The target was the lipoprotein-releasing system ATP-binding protein LolD, from bacteria.

Target sequence: MSRGLSVFTRDLIKNYPMGTGEVAVLKGISLEIRPGKLVALTGESGAGKSTLLHILGTVDRSSGGTVRIGDQNLEEQPERIRASFRNRFIGFIFQFHHLLPEFTALENVLVPSWIQGGPENRLLERGKYLLDRMGLGHRLQHRPSELSGGEQQRVAIARALLQEPGLVLADEPTGNLDTHTSLEVFSLLKEMNKEEGMTVVLATHNAHLAGLADRIIHLKDGLLGESSTGTEEPAPMEERKNGGMGN

Starting minibinder sequence: SLLESLEKLLKAVPKEDRKEVKKAIKRAMKEQGRFDEEGNRKVKEEVKEFVRQYQKEHGKDFGIDLDEIL

All structures and binding changes described here were computed, and none was measured.

The first design was L3F/D36I. In the starting binder, Leu3 on helix 1 sat against the target's Leu100 and Arg159, while loop residue Asp36 grazed its Arg80 and Ala83. The pair was expected to weaken binding greatly, so the start remained the incumbent. No reliable complex emerged. A rigid ring may not have fitted the leucine's space, though the loop swap could also have been responsible.

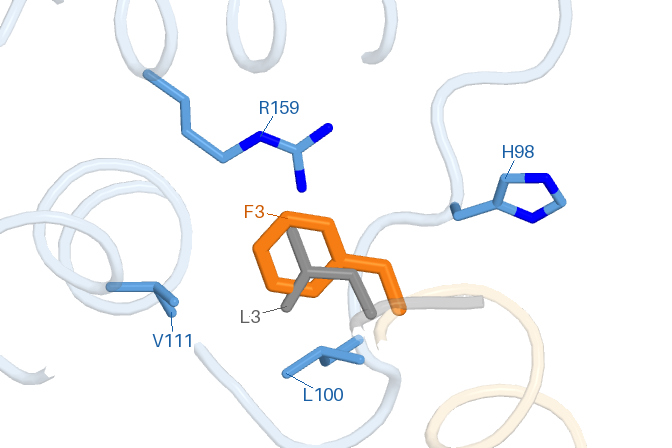
L3F near target His98, Leu100, Val111 and Arg159, with the old side chain gray, the new one orange and target residues blue. Throughout, dashed lines are the polar contacts of just the one model drawn; the description keeps to bonds found in a majority of the models.

K11Y changed a helix 1 lysine that lay against the target's Pro101. When introduced into this binder, it improved predicted binding, and the design became the incumbent. Tyr11 touched the same proline. Aromatic rings often stack well on proline, so a better version of the existing contact was a plausible reason.

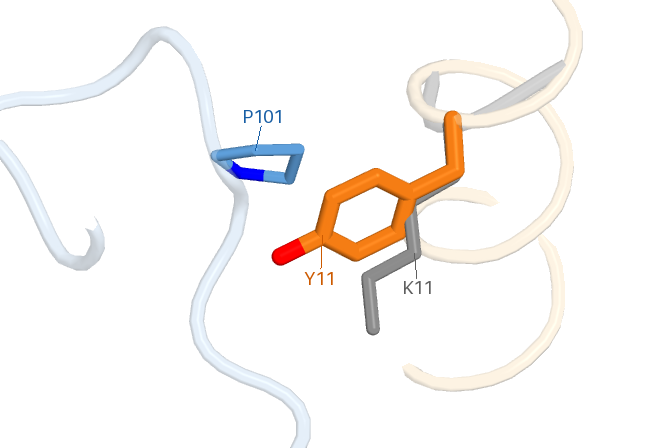
K11Y beside target Pro101.

E7Y/L10M/K26V spanned two helices. Binder Glu7 had hydrogen-bonded to target His98, Leu10 had touched target Leu100, Pro101 and Phe103, and Lys26 on helix 2 had leaned on target Trp114. My read of the prediction was a probable loss in affinity, and the incumbent stayed. Tyr7 met His98 and Leu99 without the hydrogen bond, Met10 lay on Pro101 and Glu102, and Val26 touched Phe103 and Trp114. The missing bond or the leucine's lost hydrophobic contacts could have accounted for the drop.

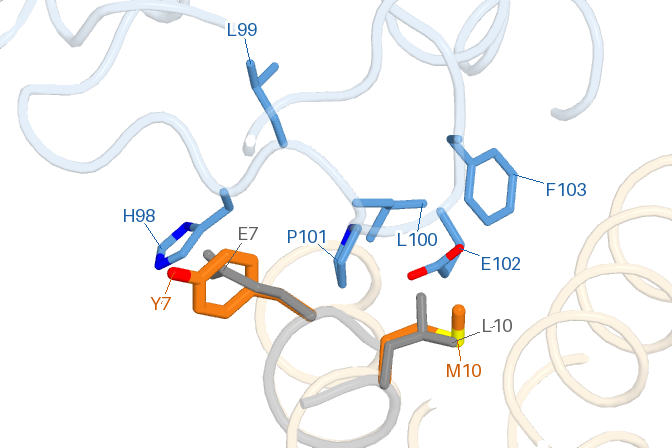
E7Y and L10M along the target stretch from His98 to Phe103.

In E4L/K22R/F35T, the outgoing Glu4 on helix 1 had touched target His98. Lys22 on helix 2 had engaged target Glu102 and Phe103 and formed a salt bridge with Glu107, while loop residue Phe35 had contacted target Ala83, Ser84, Asn87 and Gln116. Once these swaps were introduced, the modelled interaction weakened sharply, and they were dropped. Leu4 and Arg22 preserved their predecessors' contacts. Thr35 touched Asn87, Ile115 and Gln116 but lacked the earlier backbone hydrogen bond to Asn87, a possible cause that this combination could not isolate.

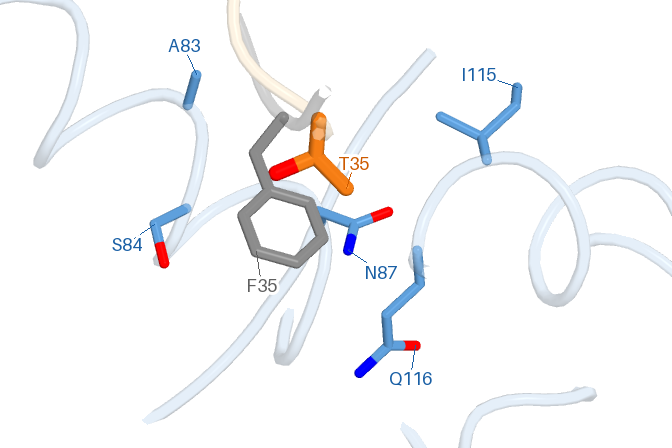
F35T among target Ala83, Ser84, Asn87, Ile115 and Gln116.

F35N/V43I replaced the same phenylalanine along with Val43 on helix 3, which had no lasting contact with the target. By the prediction, the pair likely favored complex formation, and it joined K11Y in the incumbent. Asn35 touched only target Asn87 and retained the backbone hydrogen bond, while Ile43 stayed off the interface. This suggested that the bond mattered more than the ring's packing, although Ile43 might have helped within the binder's fold.

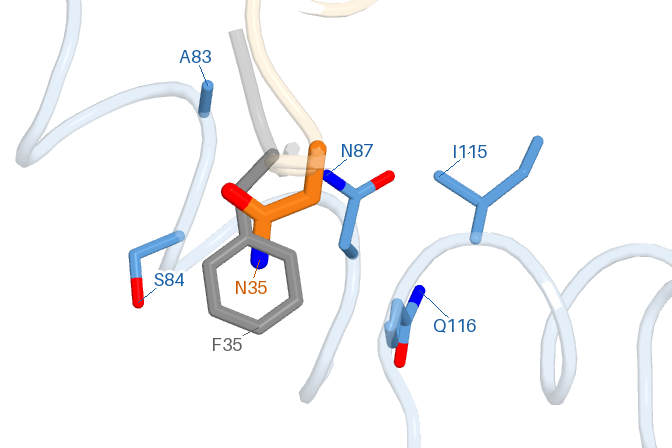
F35N with target Asn87 and nearby Ala83, Ser84, Ile115 and Gln116.

Next came E7L/K22R/K30R. Binder Glu7 had bonded to target His98, Lys22 had held target Glu102, Phe103 and Glu107, and Lys30 on helix 2 had rested on target Trp114. The swaps were expected to weaken binding severely and were not kept. The binder could not be placed with confidence. Since both arginines preserved charge, I suspected Leu7 most, as its side chain could not form a hydrogen bond.

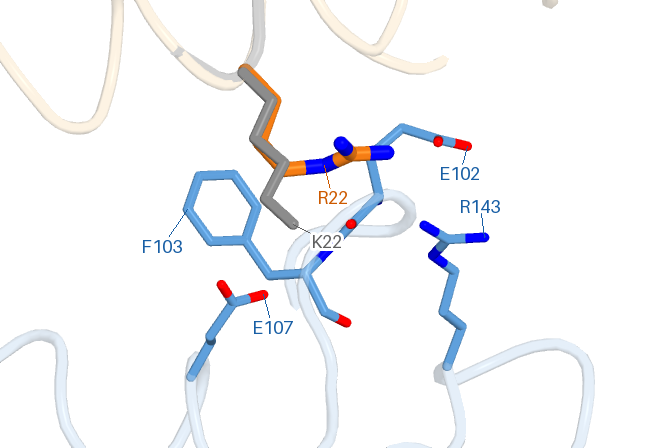
K22R laid onto the incumbent's pose, with target Glu102, Phe103, Glu107 and Arg143.

L2W/L3Q altered the start of helix 1, where Leu2 brushed target Ile115 and Leu3 nestled against target Leu100 and Arg159. In this binder, the pair strongly impaired computed binding, leaving the incumbent in place. Trp2 made fuller contact with Ile115, but Gln3 hardly reached either of the leucine's partners. A polar amide probably made a poor substitute for nonpolar packing there.

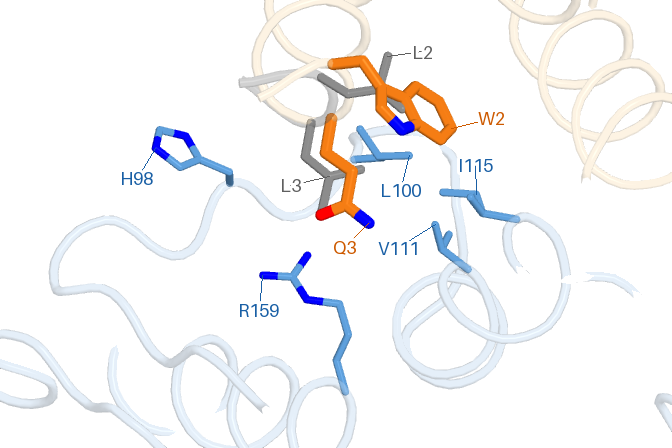
L3Q and L2W with target His98, Leu100, Val111, Ile115 and Arg159.

M29F/K30M changed neighbors on helix 2. Met29 had lain across the target's Val111, Trp114 and Ile115, with Lys30 also on Trp114. I read the prediction as a probable large loss in affinity, and neither swap was carried forward. Both new residues kept the same partners, so the contacts did not explain the result. One guess was that flexible methionine fitted this hydrophobic patch better than a stiff ring.

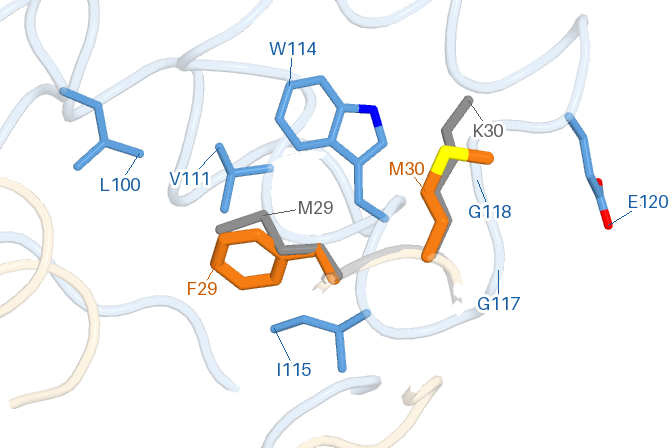
M29F and K30M facing target residues including Val111, Trp114 and Ile115.

E7N/D36W replaced the glutamate bonded to target His98 and the loop aspartate that skimmed target Arg80, Ala83 and Asn87. Once both were in, the predicted interaction weakened greatly, and the incumbent held. Asn7 still touched His98 but bonded instead to the backbone of target Leu99. Trp36 settled on target Ser84, and binder Asn35 lost its packing against Asn87. Either the redirected bond or a loop disturbed by the bulky tryptophan could have been to blame.

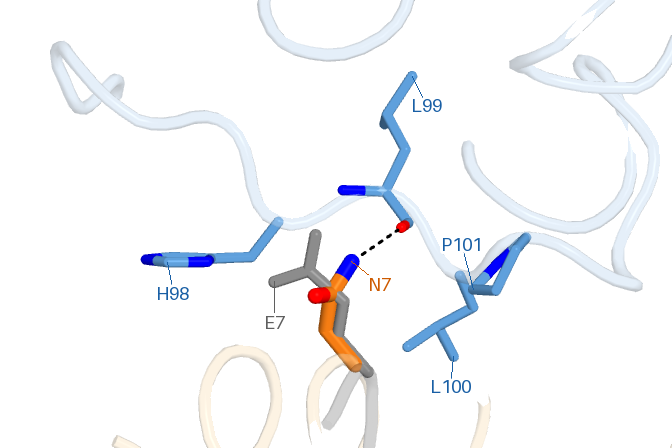
E7N beside target His98, Leu99, Leu100 and Pro101.

L6F/E7H/N35W followed. On helix 1, Leu6 had only glanced off target Leu100 and Glu7 had bonded to target His98, while Asn35 in the loop had held target Asn87. In the model, the combination likely disfavored complex formation, and it was set aside. Phe6 remained marginal, His7 touched His98 without a hydrogen bond, and binder Leu3 came off Leu100. Trp35 kept the backbone bond to Asn87 and reached target Pro112, Ile115 and Gln116. The losses along helix 1 may have outweighed any benefit from that packing.

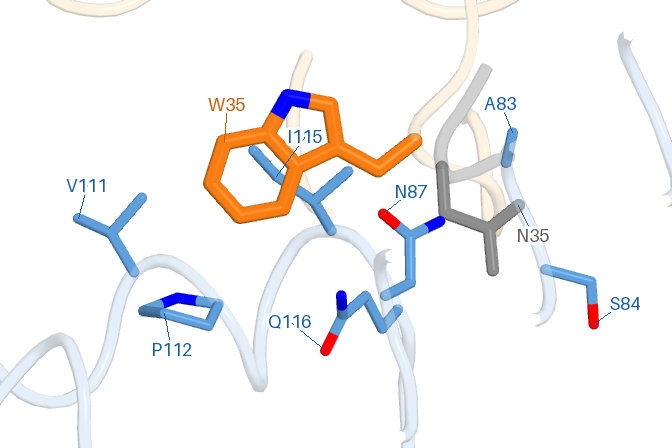
N35W amid target residues including Asn87, Pro112, Ile115 and Gln116.

Y11K/K30I/N35G changed the binder residues touching target Pro101, Trp114 and Asn87, respectively. It was expected to improve binding and became the incumbent, with Ile43 retained. The restored Lys11 still met Pro101, and Ile30 touched both Trp114 and target Glu120. Gly35 kept the bond to Asn87 and added backbone-to-backbone hydrogen bonds with target Ile115 and Gln116. Elsewhere, binder Lys26 gained a salt bridge to target Glu107, while Lys22 lost its hydrogen bond to the target's Glu102 backbone. Glycine's small size and flexibility may have let the loop approach more closely, though no swap could be credited alone.

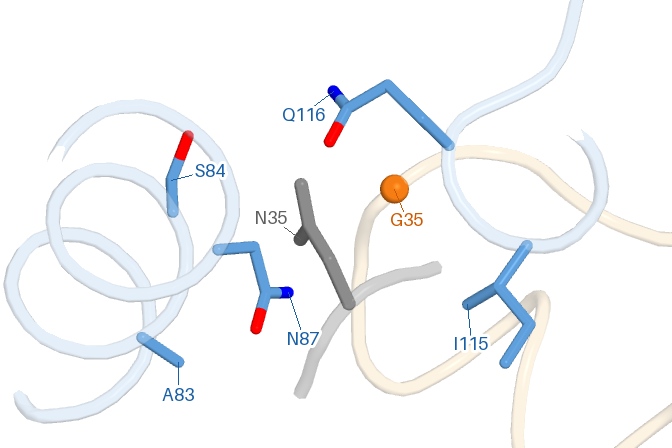
N35G with target Ala83, Ser84, Asn87, Ile115 and Gln116.

I30K put lysine back in place of the isoleucine touching target Trp114 and Glu120. When introduced into this binder, it had essentially no effect on predicted binding, so the incumbent kept Ile30. Lys30 touched Trp114 alone, and binder Gly35 lost its bond with target Gln116. Either side chain apparently offered the tryptophan enough hydrocarbon surface, making K30I an unlikely source of the previous gain.

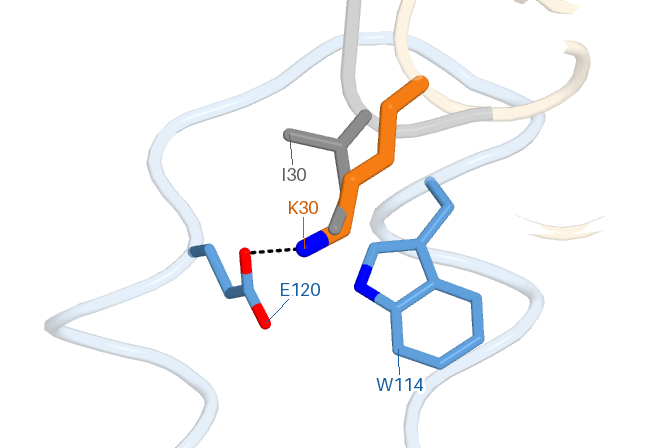
I30K next to target Trp114 and Glu120.

L3E/K26D introduced two acidic residues. Leu3 had contacted target Leu100 and Arg159, and Lys26 had stretched over target Phe103 and Trp114 while pairing with Glu107. My read was a probable steep fall in computed affinity, and the design was discarded. It yielded no trustworthy bound arrangement. Plausibly Asp26 repelled Glu107, while Glu3 put a charge against nonpolar Leu100 that nearby Arg159 could not make up for.

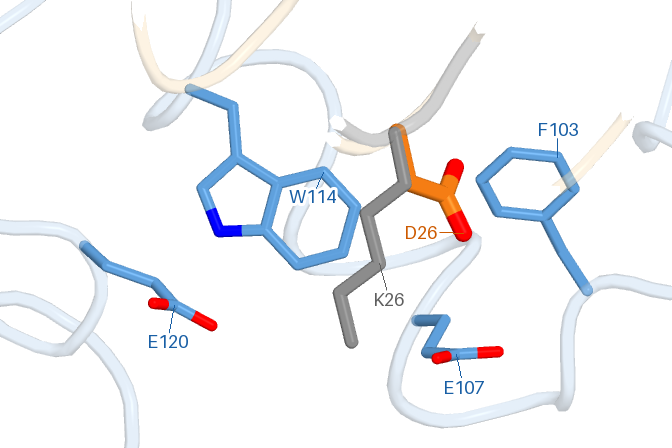
K26D overlaid on the incumbent's pose, with target Phe103, Glu107, Trp114 and Glu120.

E7Y/K26S exchanged the binder's hydrogen-bond partner for target His98 and one of its salt-bridge partners for target Glu107. Once the swaps were made, the modelled interaction weakened drastically, and the incumbent stood. The binder's placement was too uncertain to assign contacts. Tyrosine had already failed to keep the His98 bond, and short, neutral serine probably supplied neither the lysine's charge pairing nor its packing.

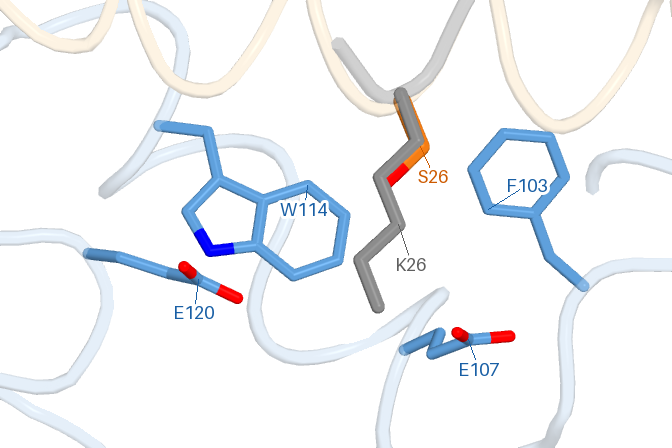
K26S set onto the incumbent's pose, near target Phe103, Glu107, Trp114 and Glu120.

R34P changed a loop arginine whose backbone hydrogen-bonded to that of target Ile115. According to the prediction, it likely disfavored complex formation, and Arg34 was kept. Pro34 made only faint contact with target Arg80, Ile115 and Gln116, and the bond was gone. Binder Gly35 also lost its bond with Gln116, and Lys26 its salt bridge to target Glu107. Proline, with no amide hydrogen and a constrained backbone, probably distorted the loop's pairing with the target.

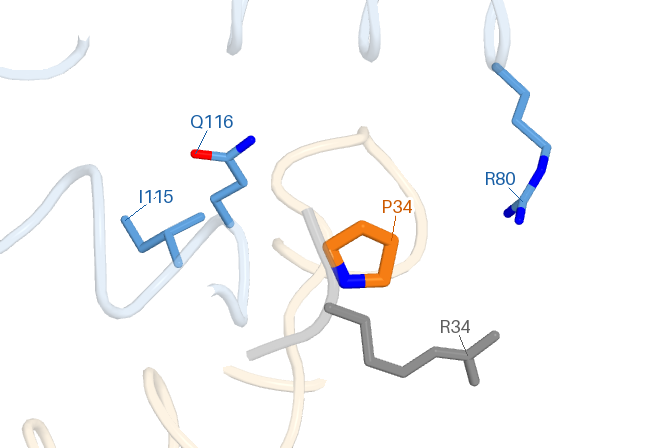
R34P near target Arg80, Ile115 and Gln116.

The best design overall was the incumbent produced by Y11K/K30I/N35G. It differed from the start by K30I/F35G/V43I and was predicted to bind far better, with a confidently modelled interface.

Final sequence: SLLESLEKLLKAVPKEDRKEVKKAIKRAMIEQGRGDEEGNRKIKEEVKEFVRQYQKEHGKDFGIDLDEIL

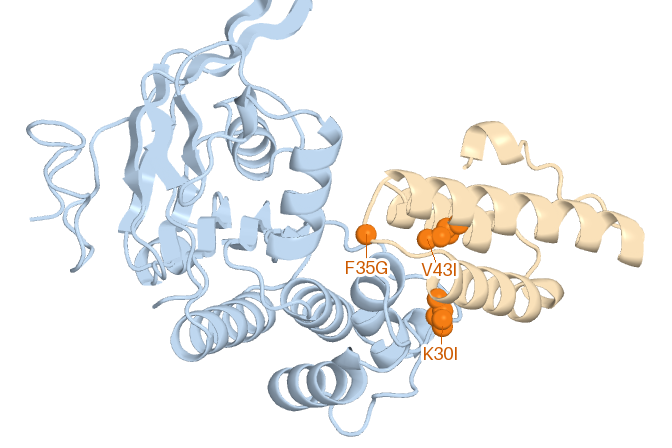
The whole final complex, with the target pale blue, the binder pale orange and side chains that differ from the start as orange spheres.

The predictions favored a binder that engaged this target with two helices and a loop, though most positions were changed only in combination. On helix 1, they favored an aliphatic Leu3 against target Leu100 and Arg159, Glu7 hydrogen-bonded to target His98, and Leu10 on target Pro101 and Phe103. Tyrosine beat lysine at position 11 when tested alone, although the best design carried lysine. On helix 2, they favored long, positive side chains at 22 and 26 beside target Glu107, and a flexible Met29 on the hydrophobic patch around target Trp114, while position 30 accepted isoleucine or lysine. In the loop, they favored backbone hydrogen bonds to target Asn87, Ile115 and Gln116, with glycine at 35. The changes to avoid, judging by the designs predicted to bind less well, were proline at 34 and, less certainly, any replacement of Leu3 or Glu7, loss of the positive charge at 26, a ring at 29 and bulky hydrophobic residues at 36.